Scientist: A tryptophan near the start of the chain marks this site on our target, vertebrate profilin. The target sequence is MSWNSYVDNMMADGQCQDAAIAGYKDNPGVWAKVDGGSFEHISKADIDALLCKDTSHMFTNGLNLGKDRCSALRHNFETDSTLDLRTKSKDGGPTYNITVGKGVQCLVFAKGKEGVHGGVVNKKVYDMIVYLKKSGY

The starting minibinder, 63 residues long, is SMTMTELRQDLYVHAAIRLAEKLNGGLSDEAIAELRRKAEAMSDAELDREITKLPRAIEEASQ

Computed backbone of the complex, before any changes:
């Protein structure tokens, strides 16, 4: 199984600047990434915070995700398997939409380019995660 | 880059290979190639139906 093909698929239409897949269960760690991308260094602590059952912290204090500091916008893991985040501005710079998809064994990450609507990023992750879950991932 | 349909075909093939490993000790290279050709002929609707059946079958075979 080449997980890089799945990341390449999410990147292919030019709407996203970064994408990644990481295991959180039996095979933890980064399965595929964009080299040099913001998700390259997703840590175990980042993954644990995403999976925390008490979601109040991410809405109050935000999350770290690789090199990005993020606000939580919508936590829907139990409904549509997605979590919507937005990066916080660095030095007055742009912010970006991120969606995290939660499968049975893995998390799917996509980060939109500047100006890409959160709904576009969400749909891309949702379409991927629905099928991965059916396949046991 | 692979299309979403091609990724679904790939996931179907890998799920089926895992099932065969649990039940029969795996598949020959020829059998895998035939499985890929079969998957390539499936519609998205057929793939969705067939892939839905496999996780349960794999789970049952591994008990």
């Amino acid at each position: 199984m080449s997980w890089n093909s799945y990341v390449d698929n999410m990147m292919a239409d030019g709407q996203c600047q970064d994408a990644a897949i990481a295991g959180y269960k039996d095979n933890p760690g980064v399965w595929a990434k964009v080299d040099g991308g913001s998700f390259e260094h997703i840590s175990k602590a980042d993954i644990d915070a995403l999976l925390c059952k008490d979601t109040s912290h991410m809405f109050t204090n935000g999350l770290n995700l690789g090199k990005d500091r993020c606000s939580a916008l919508r936590h829907n893991f139990e409904t549509d398997s997605t979590l919507d985040l937005r990066t916080k501005s660095k030095d007055g710079g742009p912010t970006y939409n991120i969606t995290v998809g939660k499968g049975v064994q893995c998390l799917v990450f996509a980060k939109g380019k500047e100006g890409v609507h959160g709904g576009v990023v969400n749909k891309k992750v949702y379409d991927m995660i629905v099928y991965l879950k059916k396949s046991g991932y | 880059s692979m299309t979403m349909t091609e990724l679904r075909q790939d996931l179907y093939v890998h799920a089926a290979i895992r099932l065969a490993e649990k039940l029969n000790g795996g598949l020959s290279d020829e059998a895998i190639a035939e499985l890929r050709r079969k998957a390539e002929a499936m519609s998205d609707a057929e793939l969705d139906r067939e892939i839905t059946k496999l996780p349960r079958a794999i789970e049952e075979a591994s008990q």

Colleague: All the structures and binding effects here are model predictions, so experiments might show something different.

Scientist: The opening round makes L7I in the binder's first helix. What does Leu7 touch?

Colleague: That is unclear, as the starting design has no reliable pose. With the edit, computed binding goes up sharply. Ile7 rests against the target's Tyr6, Asn9 and Met128, where its branching nearer the backbone may fit better. This becomes the template, the best design so far, on which edits are made.

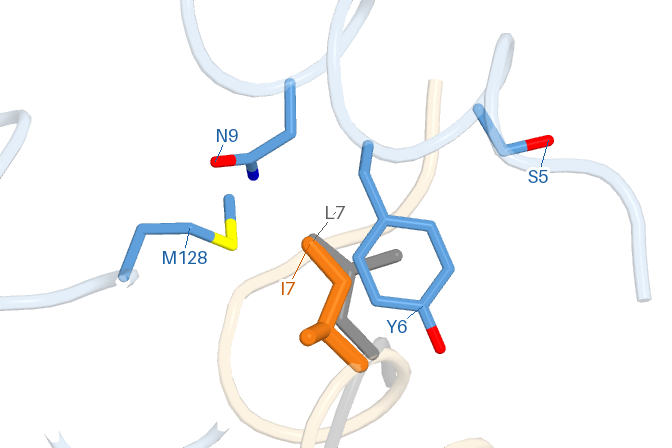
L7I beside target Tyr6, Asn9 and Met128, with the old side chain gray, the new one orange and target residues blue. The close-ups each come from a single predicted structure, whose polar contacts are dashed; the text goes by what most predictions agree on, which may be fewer bonds.

Scientist: What about M2A with L11A?

Colleague: The binder's Met2, in a loop, touches target Ser5 and makes a backbone hydrogen bond to Asn9. Its Leu11 sits among target Trp3, Tyr6, Tyr131, Leu132, Ser135 and Tyr137. The pair is predicted to impair binding greatly, leaving no dependable pose. Emptying that aromatic pocket is a plausible cause, though this round cannot separate the edits.

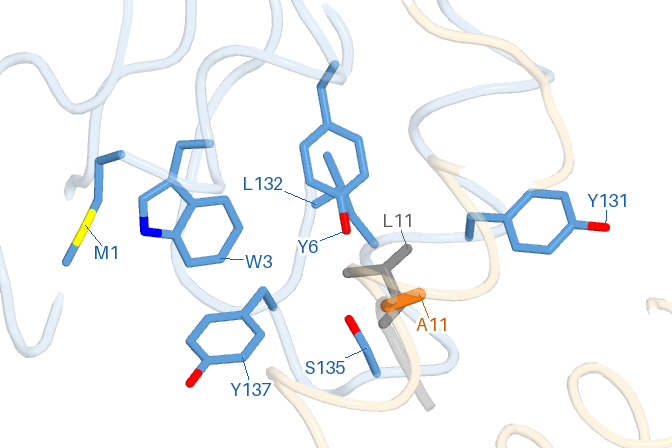
L11A among target Trp3, Tyr6, Tyr131 and Tyr137.

Scientist: And R8N, in the first helix?

Colleague: Arg8 lies against target Tyr131. Computed binding goes down steeply. Asn8 still touches that ring, so the contacts don't explain the drop.

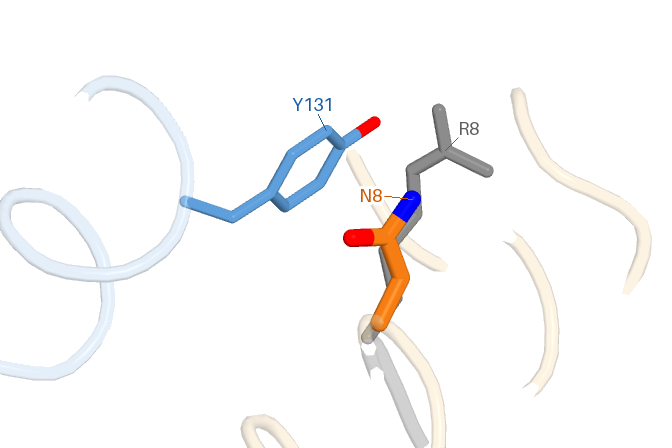
R8N next to target Tyr131.

Scientist: What does D10V do, further along that helix?

Colleague: Asp10 hydrogen-bonds to target Tyr6. The variant is predicted to bind far more weakly and cannot be placed reliably. Valine's side chain cannot form that bond, which may be why.

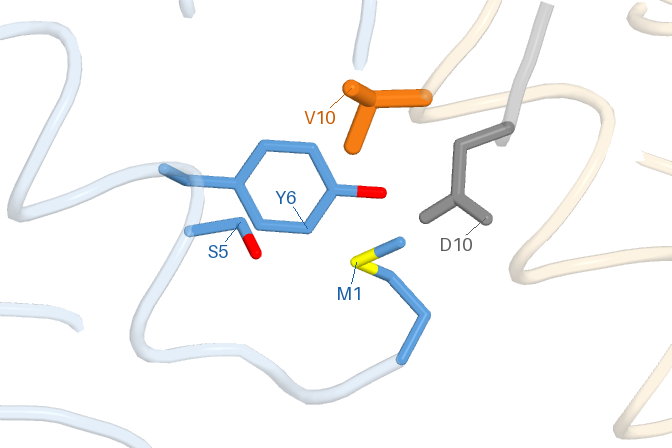
D10V near target Met1, Ser5 and Tyr6.

Scientist: How does M2Y fare?

Colleague: Met2 meets target Ser5 and Asn9. Computed binding goes down. Tyr2 keeps both contacts, but the binder's Met4 loses target Met128, so the ring may shift the start of the helix.

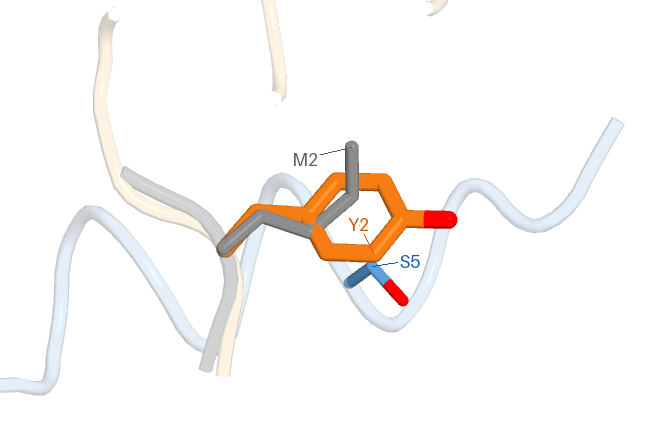
M2Y beside target Ser5.

Scientist: And L11P?

Colleague: Leu11 fills the aromatic pocket. This edit is predicted to impair binding severely, and no clear pose emerges. Proline probably both distorts the helix and underfills the pocket.

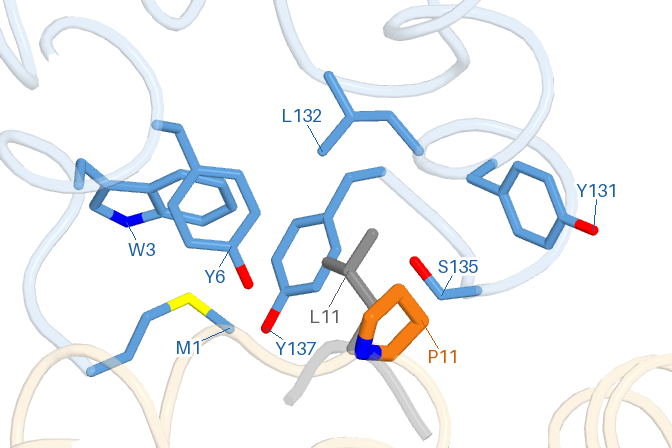
L11P laid onto the earlier pose, among target Trp3, Tyr6, Tyr131 and Tyr137.

Scientist: The template still carries only L7I. What if it takes R8N and H14R together?

Colleague: Arg8 touches target Tyr131, and His14, on the same helix, touches target Met1. Computed binding goes up, and both edits enter the template. Asn8 stays on Tyr131, while Arg14 hydrogen-bonds to the backbone of Met1 and lies against target Trp3 and Tyr137. The binder's Met2 and Asp10 also gain target Met1, and its Met4 gains Tyr131. Since R8N alone does poorly, H14R appears responsible, perhaps because arginine's flat, charged tip suits aromatic rings.

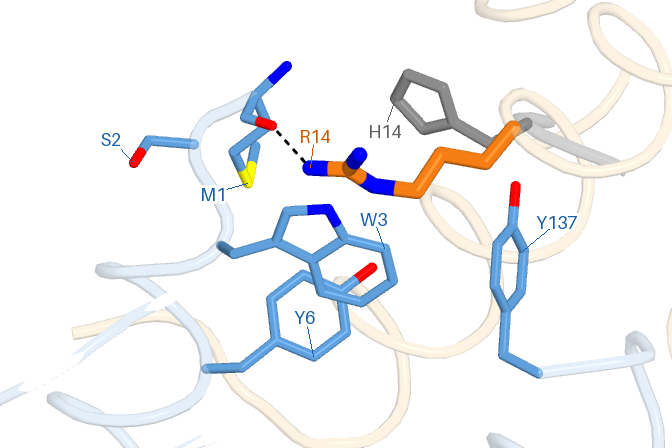
H14R near target Met1, Trp3 and Tyr137.

Scientist: What happens with M4S, early in the first helix?

Colleague: Met4 leans on target Tyr131. The variant is predicted to bind much more weakly, with no trustworthy pose. This template may depend on methionine's bulk to settle in place.

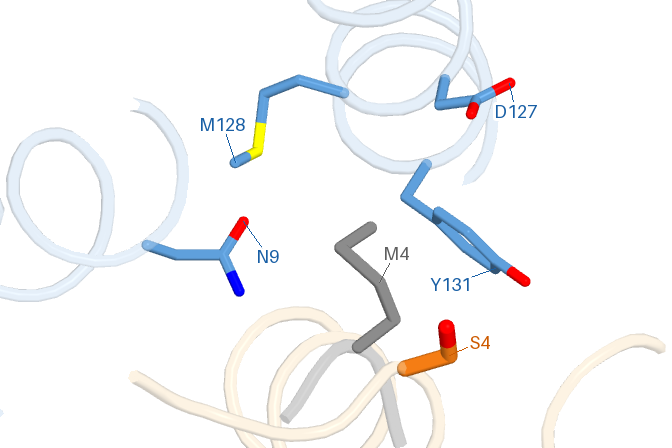
M4S laid onto the earlier pose, near target Met128 and Tyr131.

Scientist: And P55A, in the third helix?

Colleague: Pro55 contacts target Ser135 and Gly136. The edit is predicted to improve binding and joins the template. Ala55 only grazes those two and Lys134, so the benefit may come from a more regular helix.

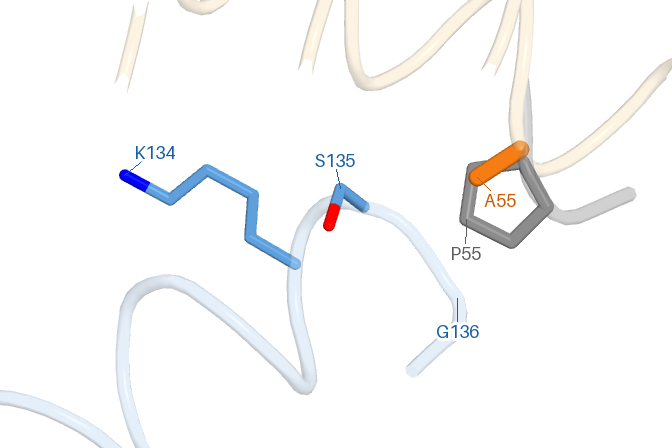
P55A beside target Lys134, Ser135 and Gly136.

Scientist: What does L11A do by itself?

Colleague: Leu11 still occupies the pocket between the target's two terminal helices. Computed binding goes far down, and the pose becomes uncertain. Shortening this side chain is enough alone, probably because alanine cannot reach the surrounding rings.

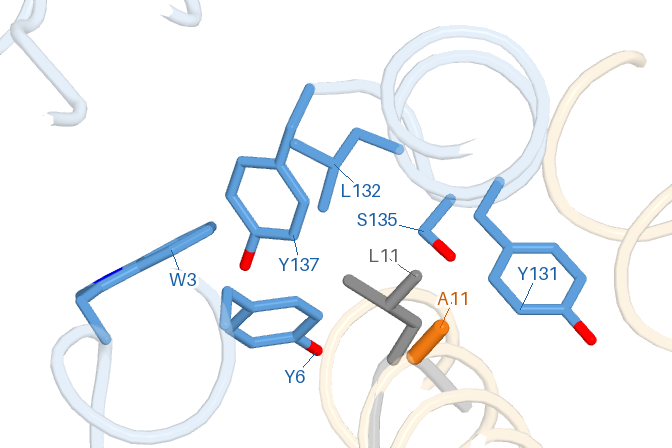
L11A among target Trp3, Tyr6, Leu132 and Tyr137.

Scientist: How about N8Q with R18H?

Colleague: Asn8 touches target Tyr131. Arg18, also in the first helix, hydrogen-bonds to the backbone of target Gly136 and rests on Tyr137. This variant is predicted to bind more weakly. Gln8 keeps its contact, whereas His18 has no lasting partner. Histidine may be too short, but neither edit is tested alone.

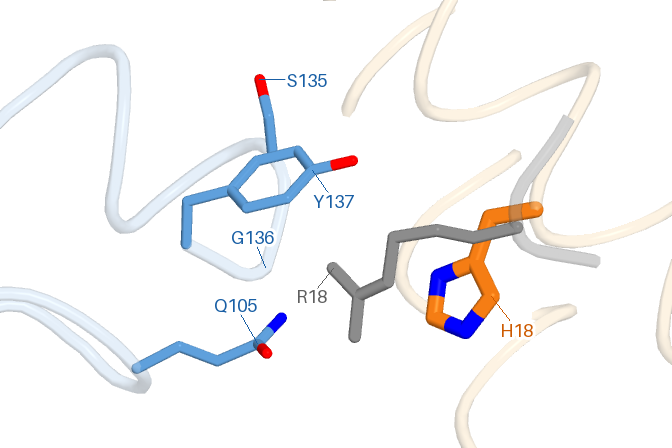
R18H near target Gly136 and Tyr137.

Scientist: What about I7L?

Colleague: Ile7 sits against target Tyr6, Asn9 and Met128. Computed binding goes down sharply. Leu7 keeps these neighbours and adds a backbone hydrogen bond to Tyr6, while the binder's Ser1 loses target Asp8. The contacts explain little, but a shape preference for isoleucine fits the opening round too.

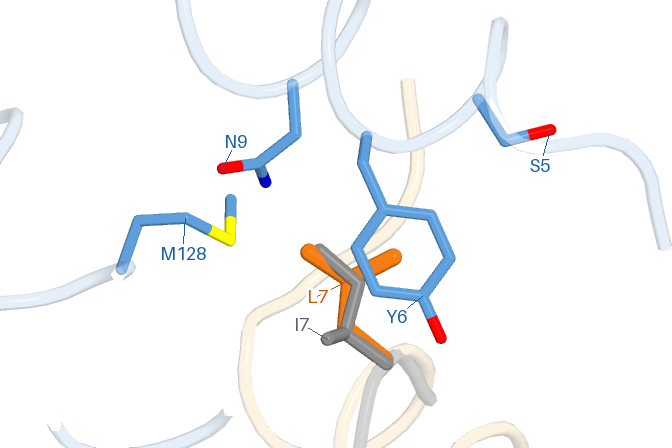
I7L beside target Tyr6, Asn9 and Met128.

Scientist: And N8D?

Colleague: Asn8 lies on target Tyr131. The edit is predicted to impair binding greatly. Asp8 holds the same contact and has nearly the same shape, so the cost may lie in placing a negative charge against the ring.

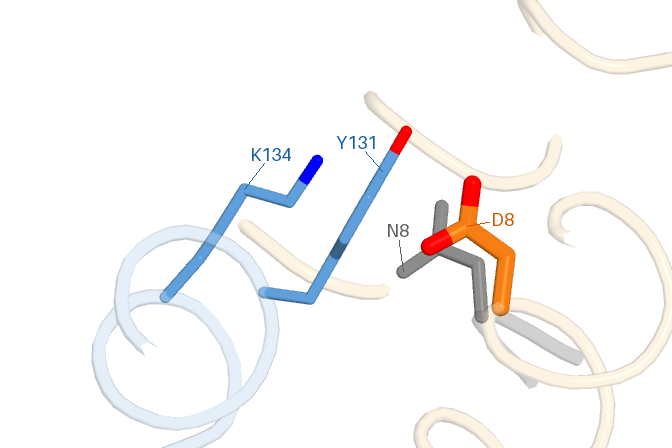
N8D near target Tyr131 and Lys134.

Scientist: Suppose N8Q comes with R18L?

Colleague: Asn8 meets target Tyr131, and Arg18 reaches target Gly136 and Tyr137. Much weaker binding is predicted. Gln8 and Leu18 keep their tyrosines, but the bond to Gly136 is gone. The binder's Leu11 also loses Tyr137, while its Met2 gains target Tyr6. The missing hydrogen bond may matter, although N8Q could contribute.

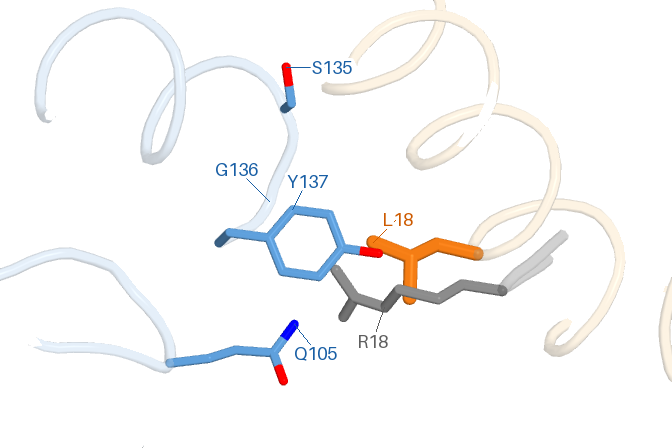
R18L near target Gly136 and Tyr137.

Scientist: And R18Y alone?

Colleague: It replaces the same arginine at target Gly136 and Tyr137. Computed binding goes down heavily, without a reliable pose. All three replacements fit the idea that this spot needs arginine's reach and hydrogen-bond donors.

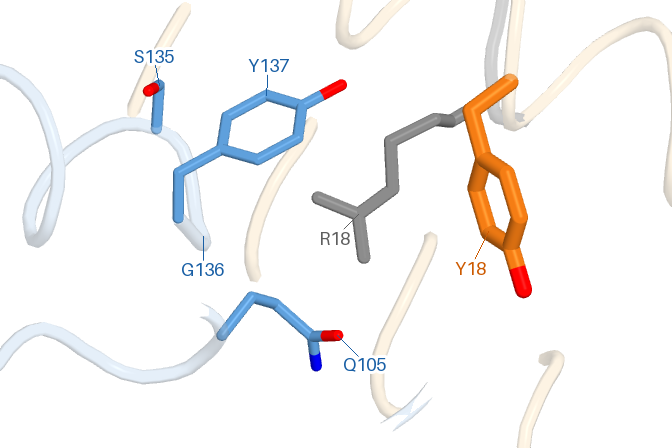
R18Y laid onto the earlier pose, near target Gly136 and Tyr137.

Scientist: What does D48Y do in the third helix?

Colleague: Asp48 forms a salt bridge with target Lys134. The variant is predicted to bind far more weakly, and its placement is unclear. Trading the charge pair for a bulky neutral ring is the likely cause.

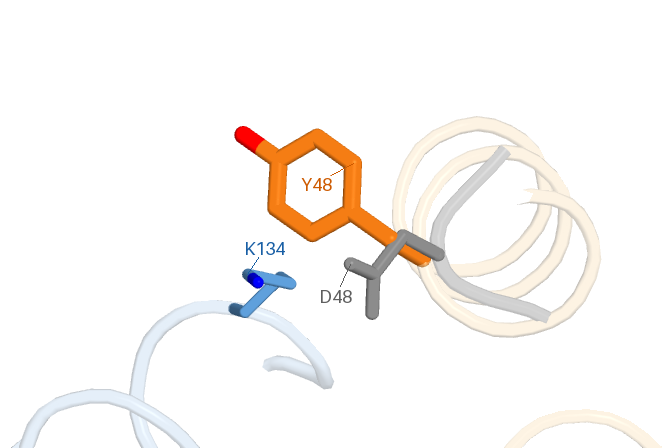
D48Y laid onto the earlier pose, beside target Lys134.

Scientist: How do R36K and I51M fare together?

Colleague: Arg36, in the second helix, just brushes target Met1, and Ile51, in the third, presses against target Lys134 and Ser135. Computed binding goes down a long way. Lys36 makes no stable contact, while Met51 adds target Tyr131. The first helix gains contacts with target Asp127, Ser135 and Gly136, but binder residues Met4, Asp10 and Leu11 lose their packing against Tyr131, Tyr6 and Trp3, respectively. That helix may be nudged off the rings, though neither edit can be singled out.

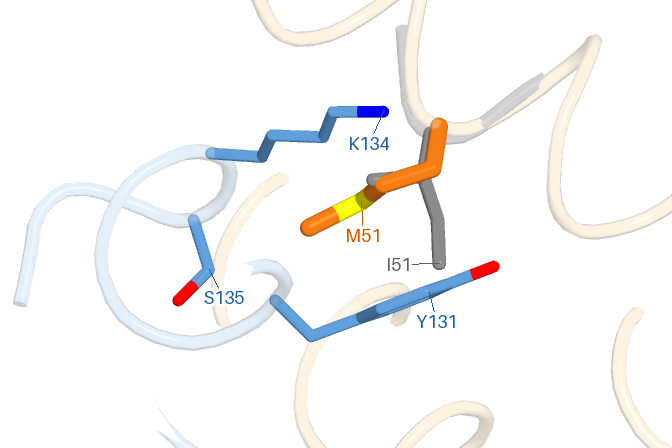
I51M, with the old binder laid onto the new pose, near target Tyr131, Lys134 and Ser135.

Scientist: What about M4S on the current template?

Colleague: Met4 rests on target Tyr131. The variant is predicted to bind more tightly and becomes the template. Ser4 both touches Tyr131 and hydrogen-bonds to it. The binder's Ile7 moves from target Tyr6 and Asn9 to Tyr131, its Met2 gains Tyr6, and its Ser1 loses target Asp8. Only P55A distinguishes this from the earlier M4S variant, so Ala55 may permit a seating in which serine's hydroxyl is useful.

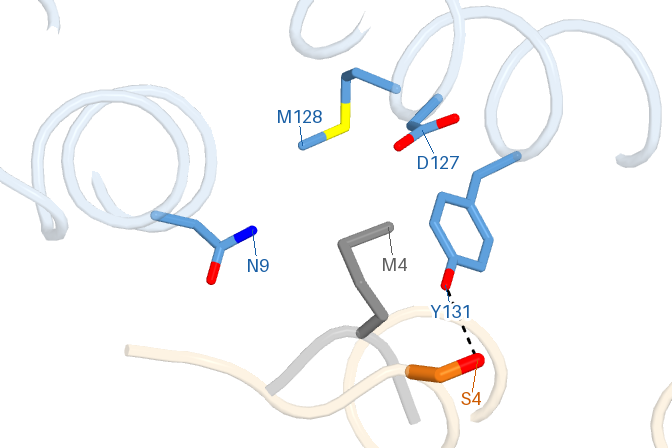
M4S near target Met128 and Tyr131.

Scientist: Which design is best overall?

Colleague: That one, which carries M4S, L7I, R8N, H14R and P55A. It is predicted to bind far more tightly than the start, with a confidently modelled interface. Its sequence is SMTSTEINQDLYVRAAIRLAEKLNGGLSDEAIAELRRKAEAMSDAELDREITKLARAIEEASQ

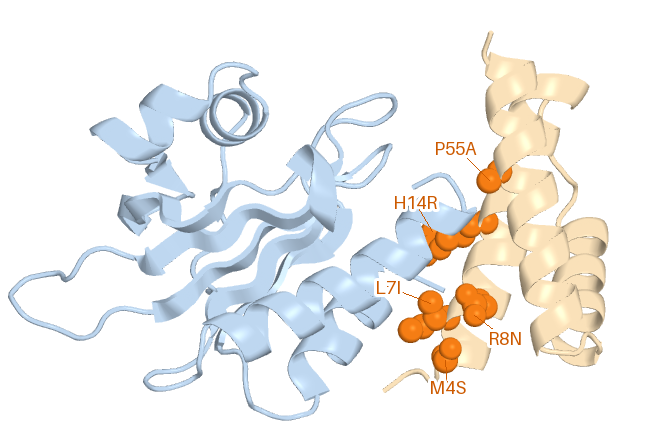
The whole final complex, with the target pale blue, the binder pale orange and side chains that differ from the start as orange spheres.

Scientist: So what does this target want from a binder?

Colleague: The predictions favor a helix that sets Leu11 into the aromatic pocket, with Ser4, Ile7 and Asn8 gathered around target Tyr131. Polar binder side chains secure the edges: Asp10 bonds to target Tyr6, while Arg14 and Arg18 each combine a backbone hydrogen bond with aromatic contact. In the third helix, they favor Asp48 opposite target Lys134, Ile51 beside it, and alanine over proline at 55.

They disfavor alanine or proline at binder position 11, leucine at 7, aspartate at 8, tyrosine at 2, and giving up the charged side chains at 10, 18 and 48. Context matters too: Asn8 appears in an improved design only alongside Arg14, and Ser4 helps only with Ala55 in place.